# Reviewing a nanobody interface with HrcA

The target is a heat-inducible transcription repressor HrcA C-terminal domain-containing protein from the Parcubacteria group. The surface covered by the starting nanobody consists of two helices and a trailing loop, with hydrophobic side chains at its center and polar ones around them. All structures and binding outcomes here are computed, and none comes from an assay.

Target sequence: MLIIKMETRQQEILNLVIKEYSETAEPVGSQILVEKYKLDISPAPVRMEMVELSEGGYLNQPYTSAGRVPTDKAYRFFVDQLPPGQSFRQ

Starting nanobody: EVQLVESGGGLVQPGRSLTLSCAASGFTIRTAVMGWYRQAPGKQRELVAAIIGPGTKYADSVKGRFTISRDNAKNSIYLQMNSLRPEDTALYYCAALEIKFTGNYEYWGQGTQVTVSS

Numbering is sequential along each chain and follows no antibody scheme. The binder's CDR1 and CDR2 cover target Ile18, Tyr75, Phe78 and Val79, CDR3 reaches across to Asn15 and Leu16, and the framework meets the loop at Leu82 and Pro83. Each mutant is made from the running best.

## CDR3 and the interface center

Carrying Glu106→Asn in CDR3, the binder is predicted to bind better than the starting design, and the mutation is kept. Both side chains rest against target Pro83, where a neutral amide may be cheaper to bury than a charge. Elsewhere, binder Val33 gains contact with target Leu82, and binder Ile99 with Lys19.

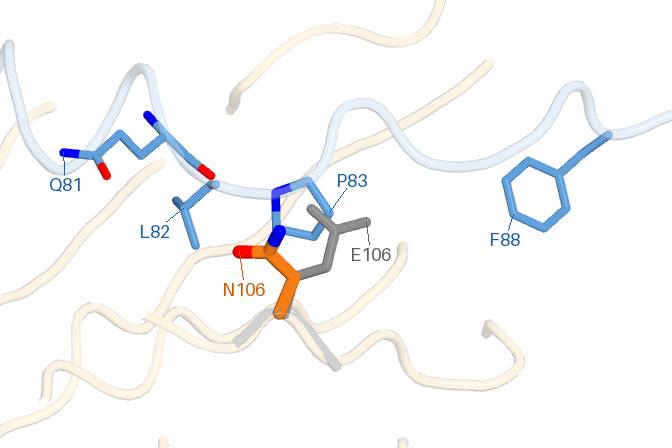
Glu106→Asn beside target Gln81, Leu82 and Pro83, with the old side chain gray, the new one orange and target residues blue. These views use one predicted model apiece and draw its polar contacts as dashes; the description keeps to bonds found in a majority of the models.

The Gly35→Ile mutant is a far weaker predicted binder than the running best. This CDR1 glycine grazes target Leu82. The mutant cannot be placed reliably, but a branched side chain plausibly has no room here.

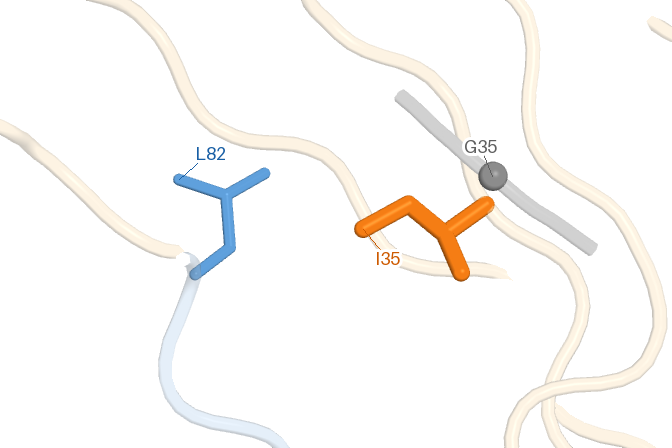
Gly35→Ile beside target Leu82.

With Gly55→Lys in CDR2 and Lys100→Trp in CDR3, the binder is expected to underperform the running best. Beforehand, Gly55 brushes target Tyr75 and Lys100 makes a backbone hydrogen bond to target Asn15. No dependable complex emerges, and neither mutation can be blamed alone.

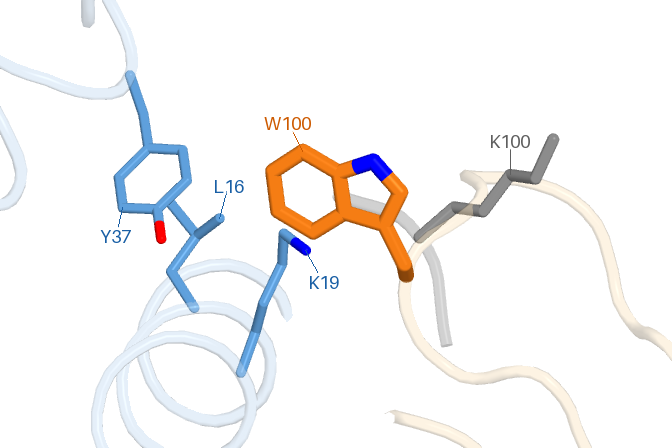
Lys100→Trp near target Leu16, Lys19 and Tyr37.

For Thr102→Leu, predicted affinity is essentially unaltered, so threonine stays. Either CDR3 side chain only skims target Glu12, which probably leaves leucine little to bury.

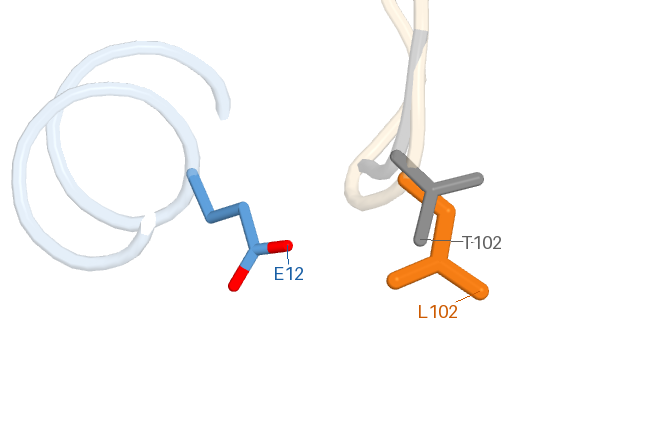
Thr102→Leu near target Glu12.

Lys100→Gly gives a computed affinity roughly matching the running best and is not adopted. The backbone hydrogen bond to target Asn15 fades to a light touch, and binder Asn104 loses its bond to target Gln81. Neither the lysine nor these bonds appears essential.

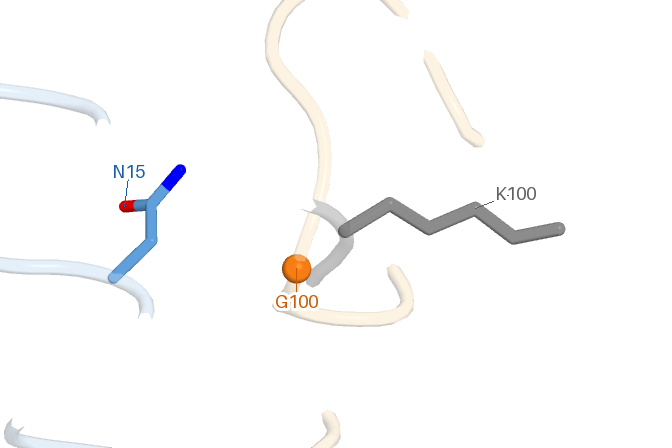
Lys100→Gly beside target Asn15.

## CDR2 and the helical face

Computationally, the binder carrying Pro54→Ile and Tyr107→Asp compares very unfavorably with the running best. Pro54 in CDR2 lies against target Tyr21, while Tyr107 in CDR3 has no lasting contact. The mutant's placement is uncertain, and either lost loop rigidity or a disturbed CDR3 could be responsible.

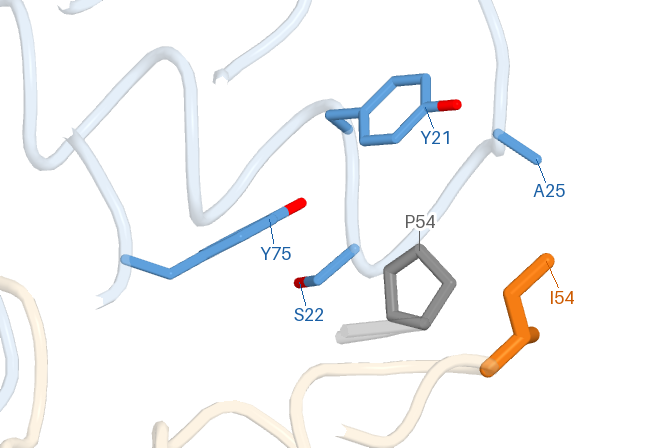
Pro54→Ile near target Tyr21, Ser22 and Tyr75.

Carrying Ala50→Met and Ile52→Leu, the binder is predicted to bind worse than the running best. Its Ala50 meets target Val79, and its Ile52 fits against Ile18, Tyr75 and Phe78. The new contacts are unresolved, but since both replacements are hydrophobic, size or shape is the likely problem.

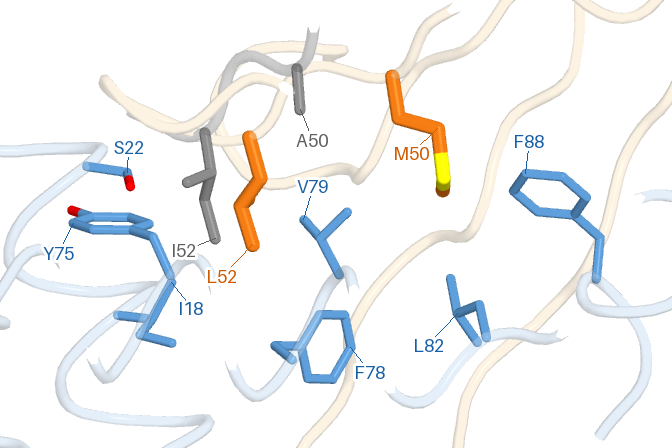
Ala50→Met and Ile52→Leu among target Ile18, Tyr75, Phe78 and Val79.

The mutant with Pro54→Ser and Ala95→Asp is a far weaker predicted binder than the running best. It replaces the proline against target Tyr21 and puts a charge where a CDR3 alanine grazes target Leu82. Either could hurt, and there is no trustworthy structure to consult.

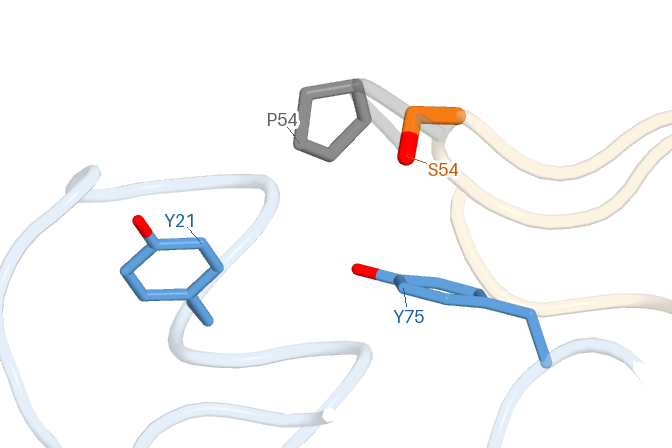
Pro54→Ser near target Tyr21 and Tyr75.

## CDR1 across the helices

With Thr31→Asp, the binder is expected to track the running best closely, and threonine is retained. Threonine touches target Lys19, Ser22 and Glu23, whereas aspartate forms a salt bridge with Lys19 but sits near the negative Glu23. That repulsion, along with lost CDR2 contacts to target Ile18 and Tyr21, may cancel the benefit.

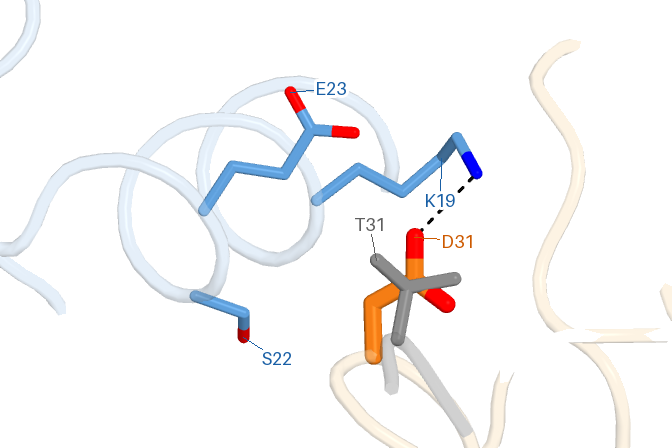
Thr31→Asp beside target Lys19, Ser22 and Glu23.

For Val33→Asn, predicted affinity is severely compromised. Valine nestles against target Phe78, Val79 and Leu82. The mutant has no reliable binding geometry, perhaps because an amide must shed water here without finding hydrogen-bond partners.

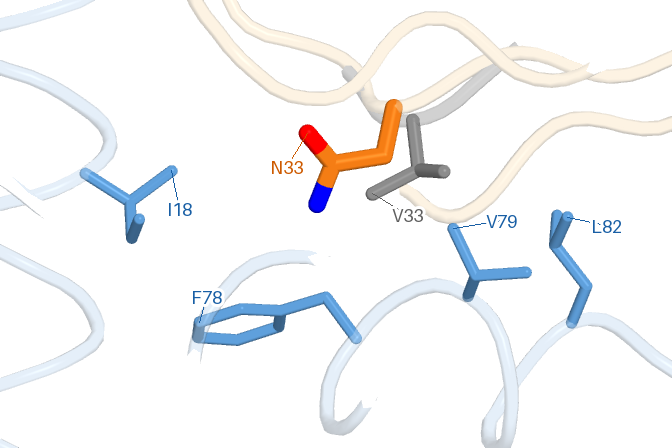
Val33→Asn, overlaid on the earlier design's pose, near target Phe78, Val79 and Leu82.

## CDR2, CDR3 and the patch around target Val79

Lys57→Asn with Asn106→Glu decreases computed affinity relative to the running best. Beforehand, Lys57 in CDR2 has no stable partner and Asn106 touches target Pro83. The new contacts are uncertain. Undoing the earlier gain at 106 is a plausible cause, though position 57 may contribute.

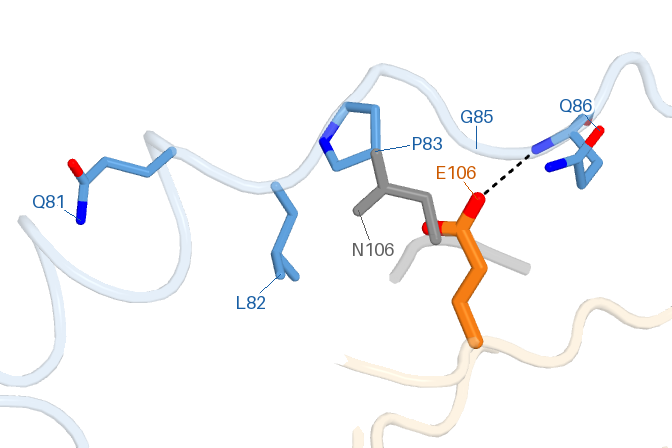
Asn106→Glu near target Gln81, Leu82 and Pro83.

Computationally, the binder carrying Gly55→Tyr and Phe101→Leu binds far more favorably than the running best, and both mutations are carried forward. Where glycine only brushes target Tyr75, tyrosine spreads over Asp72, Tyr75, Arg76 and Val79. In CDR3, leucine keeps phenylalanine's contact with target Leu16 but gives up Glu12 and Leu39. The added CDR2 packing is an attractive explanation, although this pair does not separate the contributions.

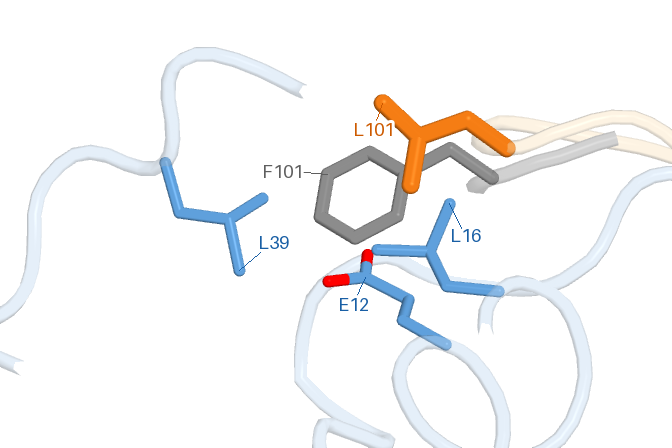
Phe101→Leu near target Glu12, Leu16 and Leu39.

Carrying Tyr55→Leu, the binder is predicted to bind worse than the new running best. Leucine retains target Tyr75 and Arg76 but misses Asp72 and Val79. This single change suggests that tyrosine's reach and broad ring supply more than hydrophobicity alone.

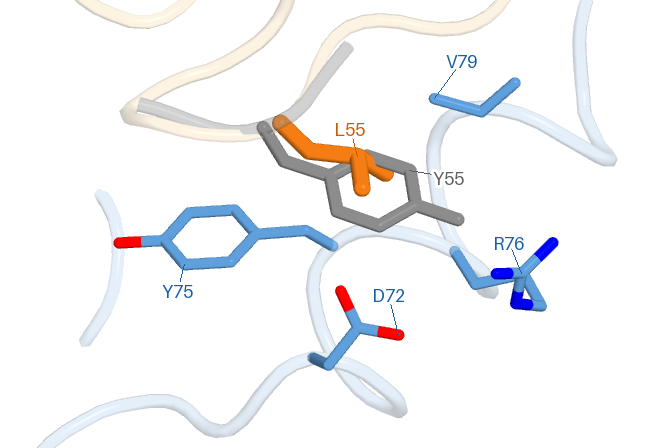
Tyr55→Leu against target Asp72, Tyr75, Arg76 and Val79.

The mutant with Val33→Phe and Lys57→Leu is a far weaker predicted binder than the running best. Phenylalanine still meets target Phe78, Val79 and Leu82, but the binder shifts and its Tyr37 loses a hydrogen bond to the target's Pro83 backbone. Lys57 by now has a salt bridge with target Asp80, which leucine trades for contact with Val79. Crowding at 33 and the lost bridge could both matter.

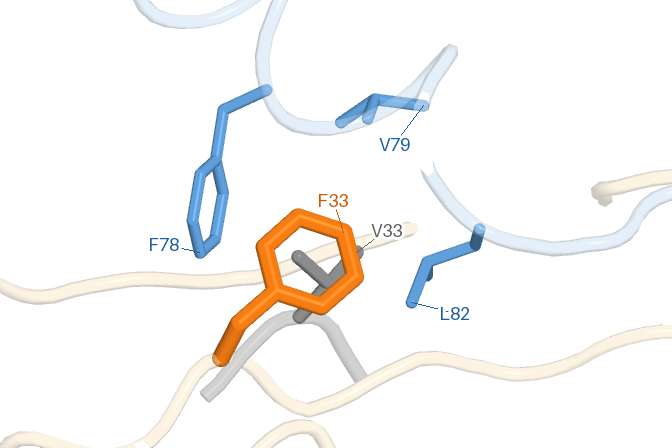
Val33→Phe against target Phe78, Val79 and Leu82.

With Tyr55→Val and Gly103→Ile, the binder is expected to fall short of the running best. Valine, like leucine, keeps target Tyr75 and Arg76 while losing Asp72 and Val79, consistent with a need for reach. Position 103 makes no persistent contact either way, though replacing its glycine could strain CDR3.

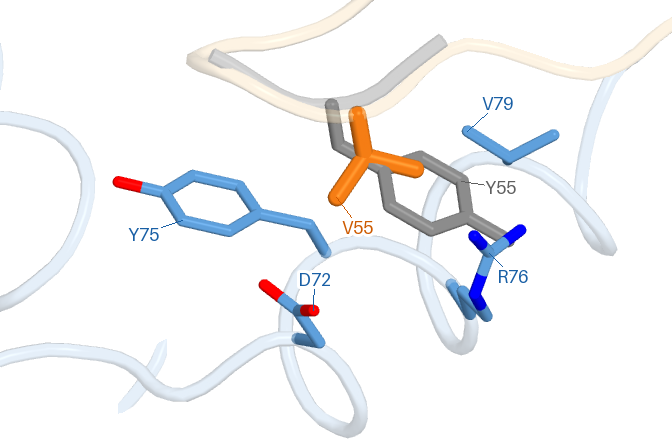
Tyr55→Val near target Asp72, Tyr75, Arg76 and Val79.

For Ile52→Val, predicted affinity is sharply reduced. The shorter side chain keeps target Tyr75 but exchanges Phe78 for Val79. The binder shifts, and its Tyr55 loses target Asp72. A single methylene group thus seems to help seat CDR2.

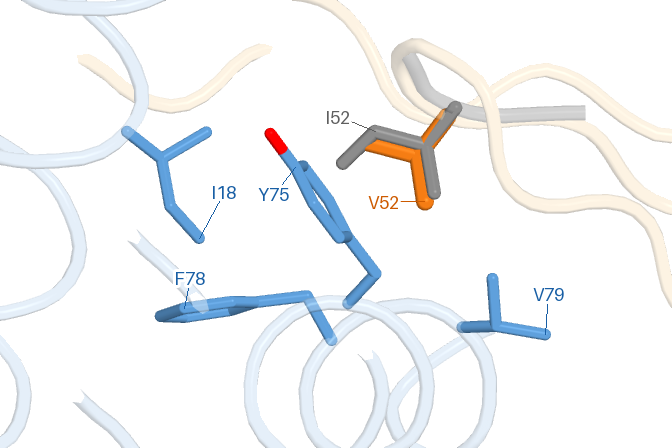
Ile52→Val among target Ile18, Tyr75, Phe78 and Val79.

## The target's trailing loop and the CDR3 flank

Lys57→Glu increases computed affinity relative to the running best and is kept. Lysine's salt bridge with target Asp80 gives way to a glutamate bridge with Arg89 and contact with Phe88. Binder framework Leu47 also gains packing against target Leu82 and Phe88, plus a backbone hydrogen bond with Gln86. The reversed charge appears to help secure the loop along the framework.

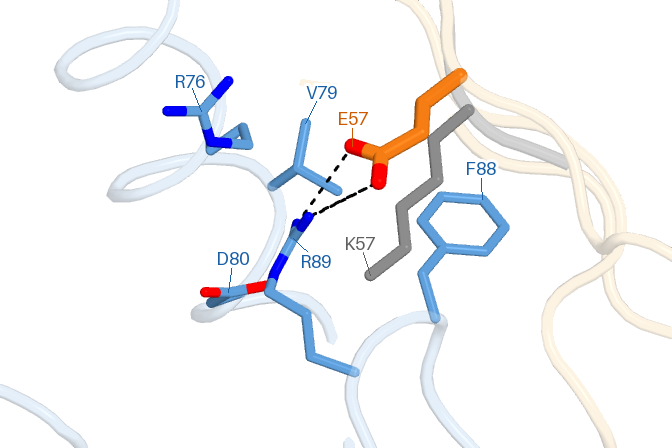
Lys57→Glu near target Asp80, Phe88 and Arg89.

Computationally, the binder carrying Tyr105→Glu binds comparably to the running best, and tyrosine stays. Neither CDR3 residue engages the target steadily. Framework contacts with target Gln86 disappear, so the contacts do not readily explain the tie.

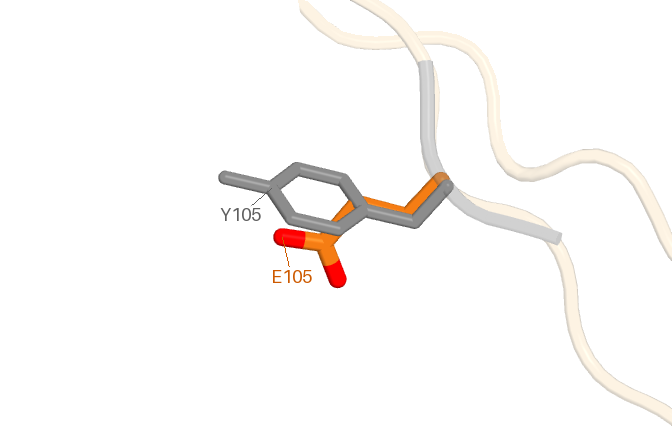
Tyr105→Glu, with no target residue close enough to draw.

Carrying Ile99→Phe, the binder is predicted to bind worse than the running best. The ring keeps target Phe78 but exchanges Asn15 for Gln81. Binder Lys100 loses its backbone bond to Asn15, and binder Leu101 leaves target Leu16, suggesting that the extra bulk lifts CDR3 off that helix.

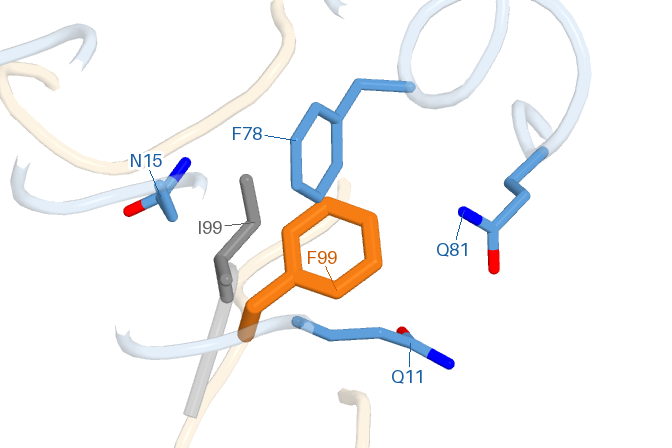
Ile99→Phe, with the old binder overlaid on the new pose, near target Asn15, Phe78 and Gln81.

## The whole interface

The best design overall carries Gly55→Tyr, Lys57→Glu, Phe101→Leu and Glu106→Asn. It is predicted to bind far better than the start, and its interface is modelled with confidence.

Final nanobody: EVQLVESGGGLVQPGRSLTLSCAASGFTIRTAVMGWYRQAPGKQRELVAAIIGPYTEYADSVKGRFTISRDNAKNSIYLQMNSLRPEDTALYYCAALEIKLTGNYNYWGQGTQVTVSS

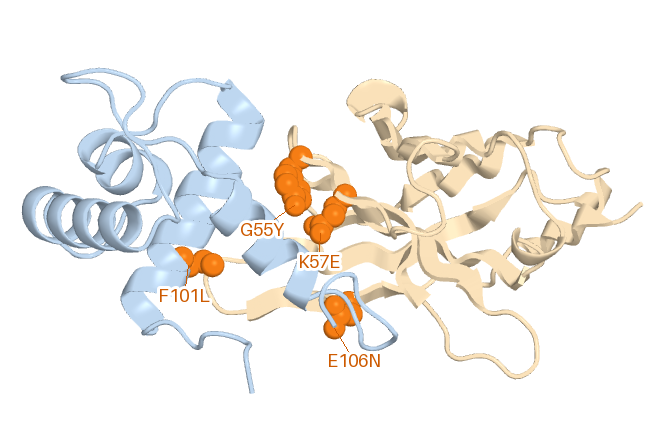
The final complex, with the target pale blue, the binder pale orange and side chains that differ from the start as orange spheres.

The predictions favor a closely fitted hydrophobic center, with binder Val33, Ile52 and Ile99 gathered around target Phe78. Beside it, they favor tyrosine at binder position 55 to span target Asp72 to Val79, glutamate at 57 to pair with target Arg89, and neutral asparagine at 106 against target Pro83. Leucine serves at 101, though its own contribution is untested. The single mutations at binder positions 31, 100, 102 and 105 make little predicted difference.

The predictions argue against a polar residue at binder position 33, added bulk at 35 or 99, and shorter side chains at 52 or 55. Enlarging 33 or 50, replacing Pro54 and placing a charge at 95 also look risky, though that evidence comes only from paired mutations.